Interviewer: The target is a bacterial DUF5666 domain-containing protein: METTIIHIMESWPLQLVLQSDSVREDVVLDENVRIYRAGVLVDPGVLRPGQRVRVLRRAPDSDTTVTELEIIP

The starting antibody Fv is: VH: EVQLVESGGGLVQPGGSLRLSCAASGFTYSRLFIHWVRQAPGQGLEWVAYISTFFGRRSYADSVKGRFTISADTSKNTAYLQMNSLRAEDTAVYYCARLTVKQTRNSVGISFDYWGQGTLVTVSS VL: DIQMTQSPSSLSASVGDRVTITCRASQSIGNNLAWYQQKPGKAPKLLIYSASTLESGVPSRFSGSRSGTDFTLTISSLQPEDFATYYCQQLYYGPKWGTFGQGTKVEIK

The two are predicted to dock like this:
Amino acid sequence: METTIIHIMESWPLQLVLQSDSVREDVVLDENVRIYRAGVLVDPGVLRPGQRVRVLRRAPDSDTTVTELEIIP
Amino acid sequence: EVQLVESGGGLVQPGGSLRLSCAASGFTYSRLFIHWVRQAPGQGLEWVAYISTFFGRRSYADSVKGRFTISADTSKNTAYLQMNSLRAEDTAVYYCARLTVKQTRNSVGISFDYWGQGTLVTVSS
Amino acid sequence: DIQMTQSPSSLSASVGDRVTITCRASQSIGNNLAWYQQKPGKAPKLLIYSASTLESGVPSRFSGSRSGTDFTLTISSLQPEDFATYYCQQLYYGPKWGTFGQGTKVEIK
């Protein structure tokens, strides 16, 4: 499911506010999160508000922890 | 364990300069978000500046913009606040603090969970 | 910019009293609010994050709640060590945009 990063809480670990339509979700990025852009692993430092993203994987014991994320051009 | 230690405070005349240091331990500086928060005598907390070595970003309160510069040296796990053109109203205890995500299994939030002890800056003629 | 309005600015209370402190955000911040305790000469200490979640090691007499943009810190039975100044902080818009309330000093009656 595609969402938009509407806010980044610049903390450690990183926290994102994601929005799809009118639904907002707060997630935290796992300390070892894998982030992909065009199939290439990229540094979490490239994340910016306004980017479209897809959550690829969440931690098995936490609905709010993202372990894999894809940036959609 | 994360620990933050400020240093470099002291007495300075108006128009003078000081550099504050915030040494971090128990964490790698490449992923550290450090804030400076100050408190004038008898007053509340005022956010001053932050640096994110992770995003390569810096930000300043309007009251200090153009006079203060925040920087970091990742090899020393230390953030710096260079304060120039100091004024009497800059007199305060300066704290460094880390903004982190707090998390339980079903709850997410952010907070300043680690603070240094503070260092006093007195700007007086 | 967002503004946090904290009340009261001070209050006097006795040991054992129920104490209530409020903060109002000028815009919606969801649950992105923290409460801090500060004693003279000391750095602030985190009490509550996400509006209502107690930080580890904080006594259960402290609690937080939210109704819309109104946030409340409650101390159910005030103890001698609770005489301090309390601050709320919004964390949704980041610290650049007016993060702290002005504080509430809780004093011995």
């Amino acid at each position: 499911m595609e969402t938009t990063i509407i806010h980044i809480m610049e903390s450690w670990p990183l926290q994102l506010v994601l929005q799809s339509d009118s639904v907002r979700e707060d997630v935290v990025l796992d300390e070892n999160v894998r982030i992909y852009r065009a199939g290439v692993l990229v540094d979490p430092g490239v994340l910016r508000p306004g980017q479209r993203v897809r959550v690829l994987r969440r931690a098995p014991d936490s609905d709010t922890t993202v372990t894999e994320l894809e940036i959609i051009p | 364990e994360v620990q933050l230690v400020e240093s470099g405070g002291g007495l300075v005349q108006p128009g003078g300069s000081l550099r504050l240091s915030c040494a971090a331990s128990g964490f790698t500086y490449s992923r550290l978000f450090i804030h400076w928060v100050r408190q004038a005598p008898g007053q509340g907390l005022e956010w001053v500046a932050y640096i994110s070595t992770f995003f390569g970003r810096r930000s300043y309160a309007d009251s200090v913009k153009g006079r203060f510069t925040i920087s970091a040296d990742t090899s020393k796990n230390t953030a710096y606040l260079q304060m120039n053109s100091l004024r009497a109203e800059d007199t305060a205890v300066y704290y460094c603090a880390r903004l982190t995500v707090k998390q339980t299994r079903n709850s997410v939030g952010i907070s300043f969970d680690y603070w240094g002890q503070g260092t006093l800056v007195t700007v007086s003629s | 910019d967002i503004q946090m309005t904290q009340s009261p600015s001070s209050l006097s209370a006795s040991v054992g009293d129920r104490v209530t402190i409020t903060c109002r955000a000028s815009q919606s911040i969801g649950n992105n609010l923290a409460w801090y305790q500060q004693k003279p000469g000391k750095a602030p200490k985190l009490l509550i994050y996400s509006a209502s979640t107690l930080e580890s090691g904080v006594p259960s007499r402290f609690s937080g709640s939210r109704s819309g943009t109104d946030f409340t810190l409650t101390i159910s039975s005030l103890q001698p060590e609770d005489f301090a100044t309390y601050y709320c902080q919004q964390l949704y818009y980041g610290p650049k945009w007016g993060t702290f309330g002005q504080g509430t000093k809780v004093e011995i009656k």

Where do they meet?

Designer: Mainly at the target's E10 to L14 loop, its neighbouring strands, P44 and G45, and the D61 to T65 loop. Antibody residues carry HC or LC for heavy or light chain, numbered sequentially along each; unprefixed residues are the target's. All structures and binding effects here are computed, not measured.

Interviewer: What about HC F54->V + HC F55->N + HC L99->Y?

Designer: The phenylalanines cover L14 and G45, while HC L99 makes a backbone hydrogen bond with W12. This mutant is predicted to weaken binding. It has no reliable pose, though lost hydrophobic cover is a plausible cause.

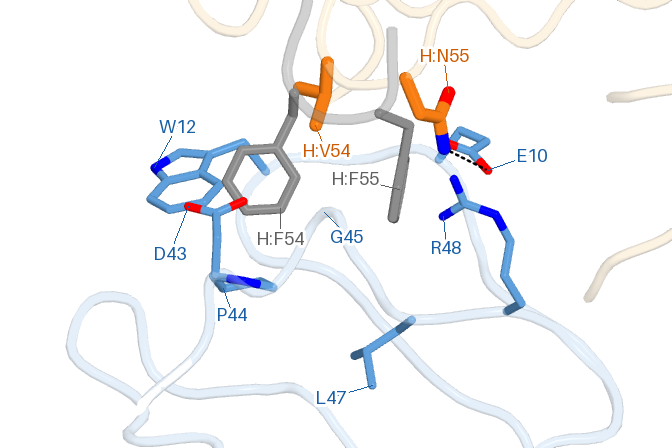
HC F54->V and HC F55->N near E10, W12 and G45, with old side chains gray, new ones orange and target residues blue. The close-ups each come from a single predicted structure, whose polar contacts are dashed; the text follows the consensus of the predictions, so the two can differ.

Interviewer: And HC R57->I + HC V108->F + LC Y93->L?

Designer: HC R57 forms a salt bridge with E10, HC V108 touches Q15, V28 and T64, and LC Y93 grazes H7. The combination is expected to hurt. Its placement is uncertain, and no single substitution can be blamed.

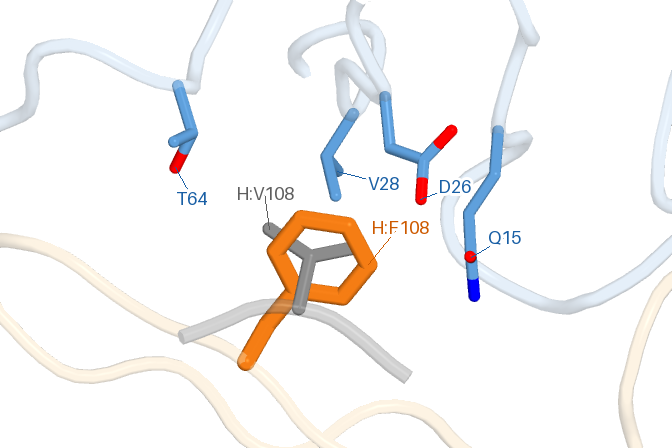
HC V108->F beside Q15, V28 and T64.

Interviewer: What does HC F55->N do alone?

Designer: The ring lies against I8, E10, L14 and G45. Replacing it is predicted to weaken binding. No dependable pose emerges; a small polar amide probably cannot cover this largely nonpolar patch.

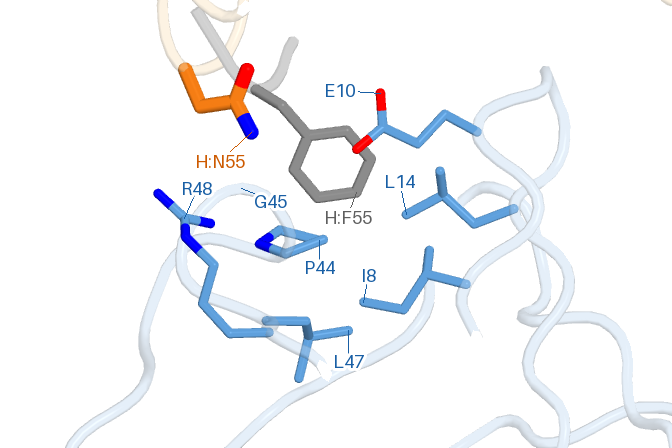
HC F55->N laid onto the parent's pose, near I8, L14 and G45.

Interviewer: How about HC R31->Y?

Designer: The arginine rests on W12. Predicted binding is about unchanged, so the parent sequence stays. Tyrosine also rests there, suggesting that either side chain offers W12 enough surface.

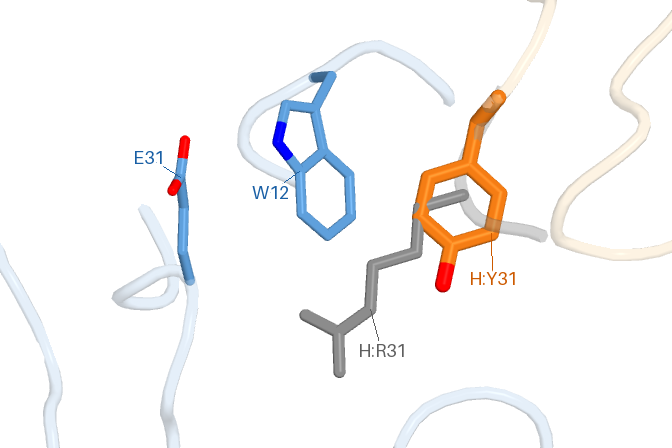
HC R31->Y beside W12.

Interviewer: And HC L99->K?

Designer: Leucine touches S11 and bonds to W12 through its backbone. The change is expected to be neutral and is not kept. Lysine retains S11 but loses that bond, perhaps offset by LC W97 meeting E10.

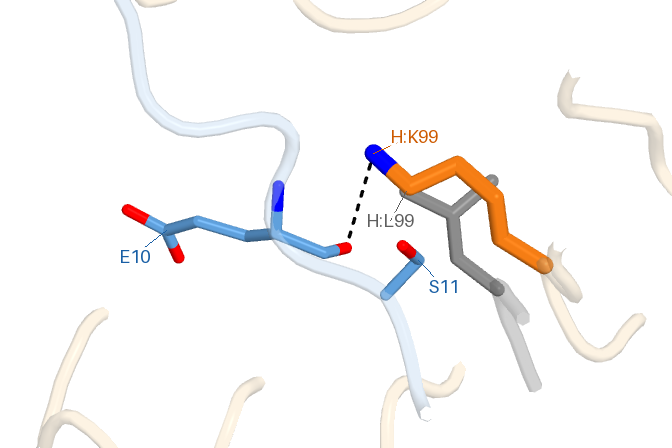
HC L99->K near E10 and S11.

Interviewer: What happens with HC F33->S + HC Y50->L + HC I110->Y?

Designer: HC F33 spans E10, S11, W12 and L14, HC Y50 hydrogen-bonds to E10, and HC I110 touches M9. Together these substitutions are expected to hurt. The pose is unresolved, possibly because two rings supporting the loop disappear.

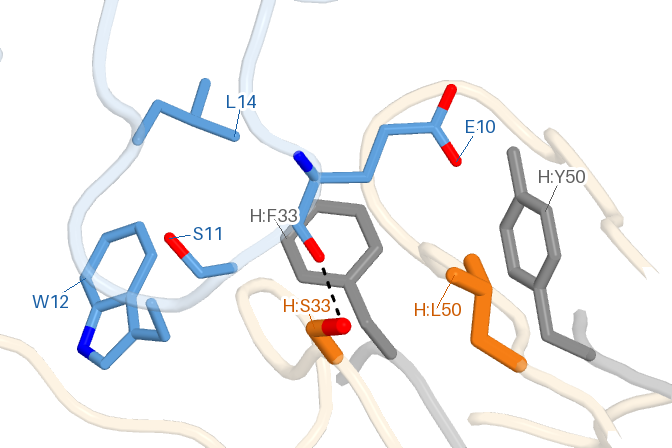
HC F33->S and HC Y50->L around E10, S11 and W12.

Interviewer: What about HC F55->D?

Designer: This again replaces the ring over I8, E10, L14 and G45, and is predicted to weaken binding. There is no trustworthy pose. Like asparagine, aspartate is presumably too small and polar, and it adds negative charge near E10.

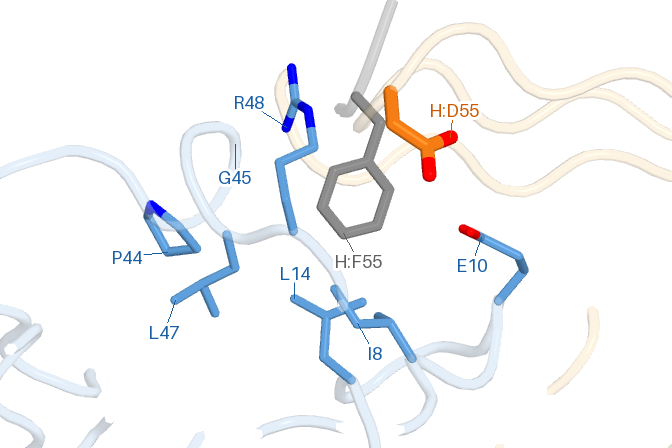
HC F55->D near I8, E10 and L14.

Interviewer: And HC F27->N + HC F55->N + HC V101->I?

Designer: HC F27 has no stable contact, HC F55 covers its patch, and HC V101 touches P13 and V28 and bonds to the W12 backbone. The mutant is expected to hurt and has no settled pose. HC F55->N alone could account for that.

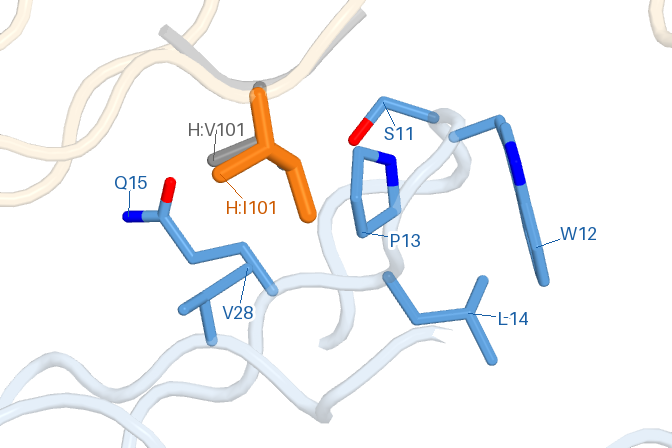
HC V101->I laid onto the parent's pose, near P13 and V28.

Interviewer: How does LC N32->Y fare?

Designer: The asparagine makes no lasting target contact. Tyrosine is predicted to strengthen binding, and this becomes the parent sequence. It lies against M9 and hydrogen-bonds to D26, though HC F54 loses W12. The longer side chain probably bridges a gap, offering a ring to methionine and a hydroxyl to the carboxylate.

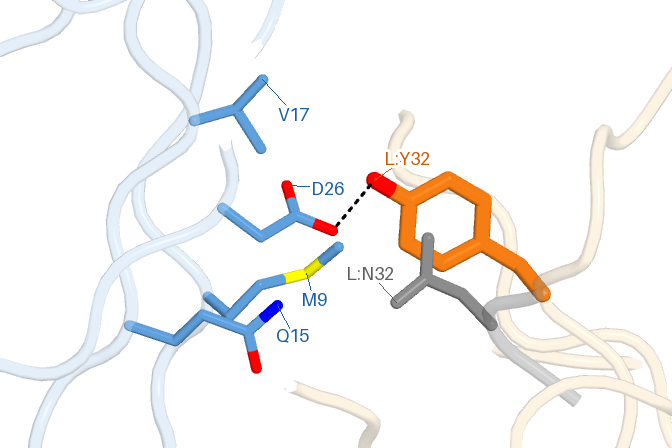
LC N32->Y near M9 and D26.

Interviewer: What about HC V101->L + HC I110->F + LC Y93->D?

Designer: HC V101 touches P13 and V28, and HC I110 touches M9. LC Y93 now meets H7, M9 and V17 and hydrogen-bonds to R24. This set is expected to hurt badly. With no reliable pose, crowding and lost aromatic packing are only guesses.

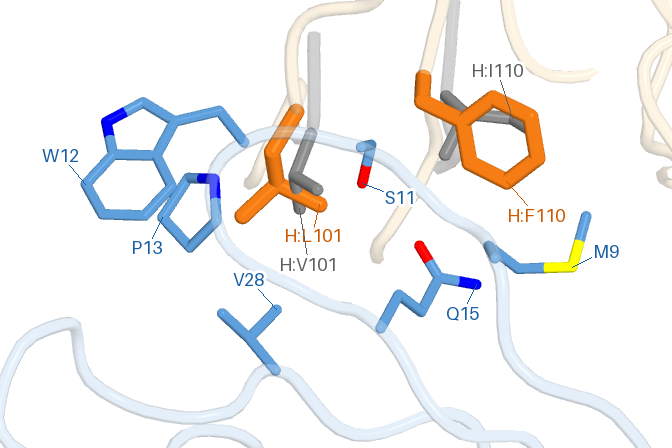
HC V101->L and HC I110->F near M9, P13 and V28.

Interviewer: And HC F54->M + HC Q103->S + LC G94->Y?

Designer: HC F54 covers L14, P44 and G45, HC Q103 touches V28 and hydrogen-bonds to T64 and T65, and LC G94 brushes H7. The mutant is predicted to strengthen binding, so all three carry forward. Methionine adds W12, serine preserves glutamine's contacts, and tyrosine finds no steady partner. Elsewhere, HC R31 pairs with D43 and the HC T104 backbone bonds to T64. Methionine's flexibility may improve the fit, but the credit cannot be divided.

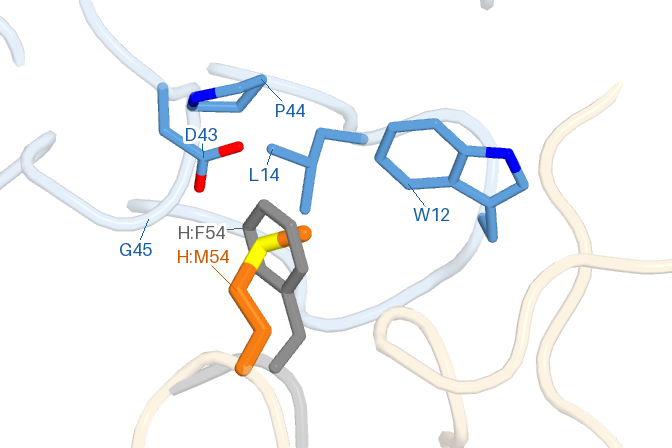
HC F54->M among W12, L14, P44 and G45.

Interviewer: What follows from HC F33->L + HC T100->R + LC Y32->N?

Designer: HC F33 lies along E10 to W12, HC T100 skims S11 and W12, and LC Y32 bonds to D26. Binding is predicted to weaken sharply, with no convincing pose. Undoing the helpful tyrosine probably contributes.

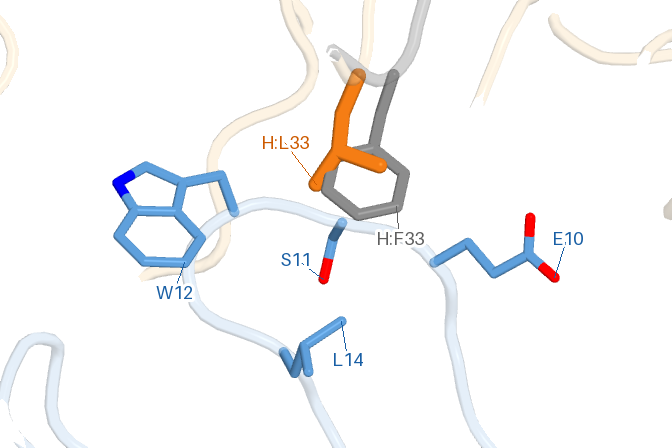
HC F33->L beside E10, S11 and W12.

Interviewer: How about HC M54->K + HC V101->A + HC S103->K?

Designer: HC M54 covers W12, L14, P44 and G45, HC V101 touches P13, Q15 and V28, and HC S103 bonds to T64 and T65. These changes are expected to hurt greatly. The pose is uncertain, but burying lysine's charge against nonpolar residues could be costly.

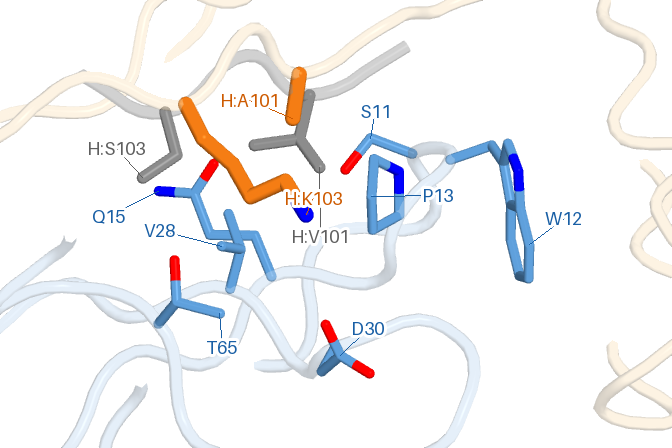
HC V101->A and HC S103->K near P13, V28 and T65.

Interviewer: And HC R31->G + HC S111->A + LC Y32->N?

Designer: HC R31 engages W12 and D43, HC S111 has no regular partner, and LC Y32 bonds to D26. This is predicted to weaken binding. None of the replacements holds a target contact, so the lost salt bridge, packing and hydrogen bond are likely causes.

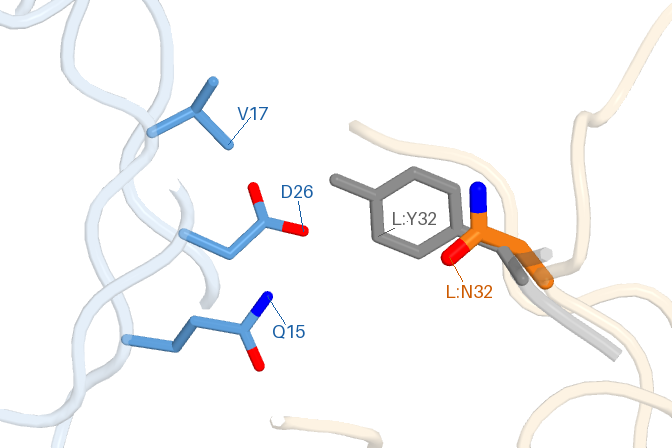
LC Y32->N near Q15, V17 and D26.

Interviewer: What about HC Y50->D + LC Y93->N?

Designer: HC Y50 bonds to E10, while LC Y93 contacts H7, M9, V17 and R24. The pair is expected to hurt. Aspartate loses E10, which may repel it, and asparagine makes only a hydrogen bond to H7. Both probably offer too little surface.

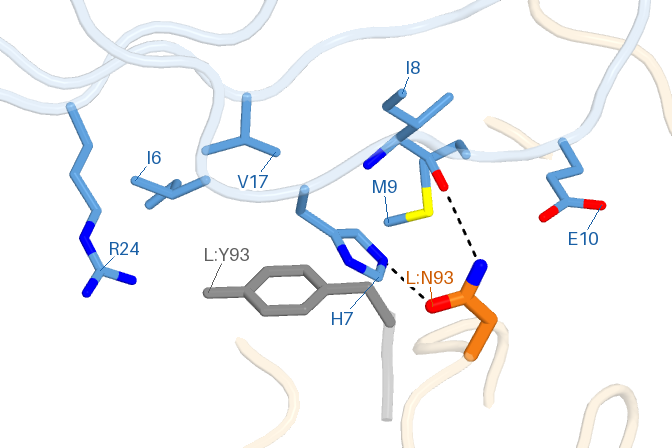
LC Y93->N near H7, M9, V17 and R24.

Interviewer: And HC V101->A + LC K96->P?

Designer: The valine touches P13, Q15 and V28; the lysine has no consistent contact. This mutant is predicted to strengthen binding and becomes the parent sequence. Alanine keeps only V28 and proline stays off the target, but the HC T104 backbone gains S62, HC I110 reaches Q15, and LC Y32 packs against D26. A smaller side chain or stiffer loop may let neighbours settle. This also points to the lysines in the earlier HC V101->A mutant as its likelier problem.

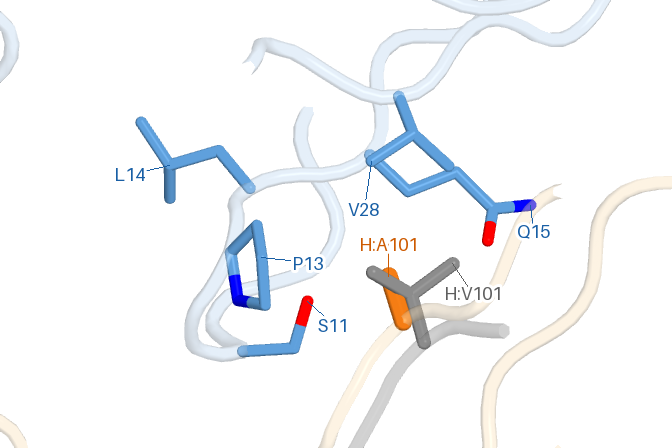
HC V101->A near P13, Q15 and V28.

Interviewer: What does HC Y50->R + HC R57->E + LC Y93->F do?

Designer: Both HC residues hold E10, and LC Y93 meets H7 and M9. Little change in binding is expected, and the parent sequence stands. HC R50 takes over the salt bridge, perhaps offsetting the like charge that HC E57 puts beside E10. Phenylalanine touches H7, M9 and V17, suggesting the ring matters more than the hydroxyl.

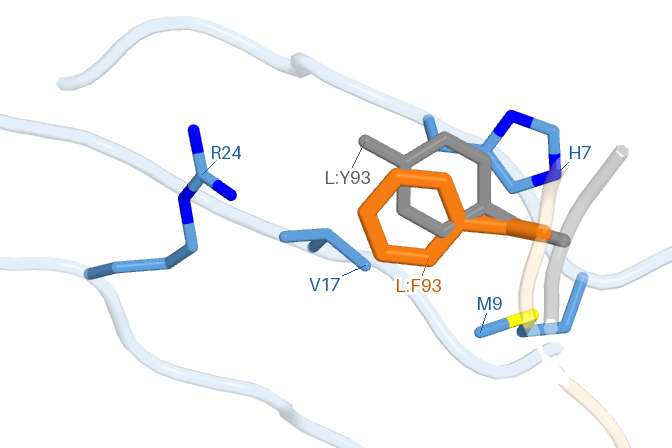
LC Y93->F beside H7, M9 and V17.

Interviewer: And HC S103->H?

Designer: Serine touches V28 and hydrogen-bonds to S62, T64 and T65. Predicted binding stays about level, and histidine is not adopted. It keeps V28 but loses those bonds; the contacts do not explain why that costs so little.

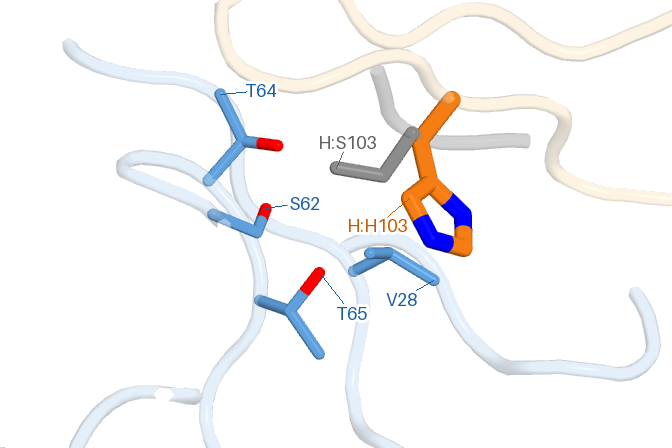
HC S103->H near V28, S62, T64 and T65.

Interviewer: Which design comes out best?

Designer: The one with HC F54->M + HC V101->A + HC Q103->S + LC N32->Y + LC G94->Y + LC K96->P. It is predicted to bind far better than the start, with a confidently modelled interface.

Its sequence is: VH: EVQLVESGGGLVQPGGSLRLSCAASGFTYSRLFIHWVRQAPGQGLEWVAYISTMFGRRSYADSVKGRFTISADTSKNTAYLQMNSLRAEDTAVYYCARLTAKSTRNSVGISFDYWGQGTLVTVSS VL: DIQMTQSPSSLSASVGDRVTITCRASQSIGNYLAWYQQKPGKAPKLLIYSASTLESGVPSRFSGSRSGTDFTLTISSLQPEDFATYYCQQLYYYPPWGTFGQGTKVEIK

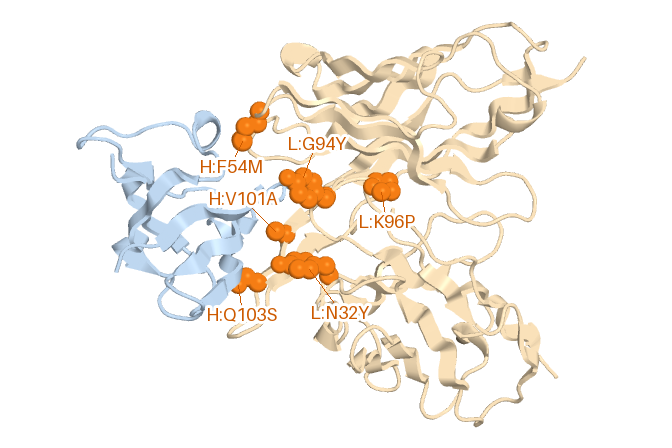
The whole final complex, target pale blue and binder pale orange, with side chains that differ from the start as orange spheres.

Interviewer: So what does this target want?

Designer: The predictions favor large nonpolar side chains over L14 and G45, supplied by HC M54 and HC F55, and tyrosine at LC 32 to reach M9 and D26. Single substitutions support HC F55 and LC Y32 most directly.

Combined changes also favor rings at HC 33 along the W12 loop and at LC 93 against H7 and M9, and a hydrogen-bond donor and positive charge beside E10, as HC Y50 and HC R57 provide. Small residues suit HC 101 and HC 103 near V28, although the latter tolerates larger ones.

The modelled results argue against small polar residues at HC 55 and, less directly, against lysine at HC 54, uncompensated negative charge near E10, or stripping the rings around M9.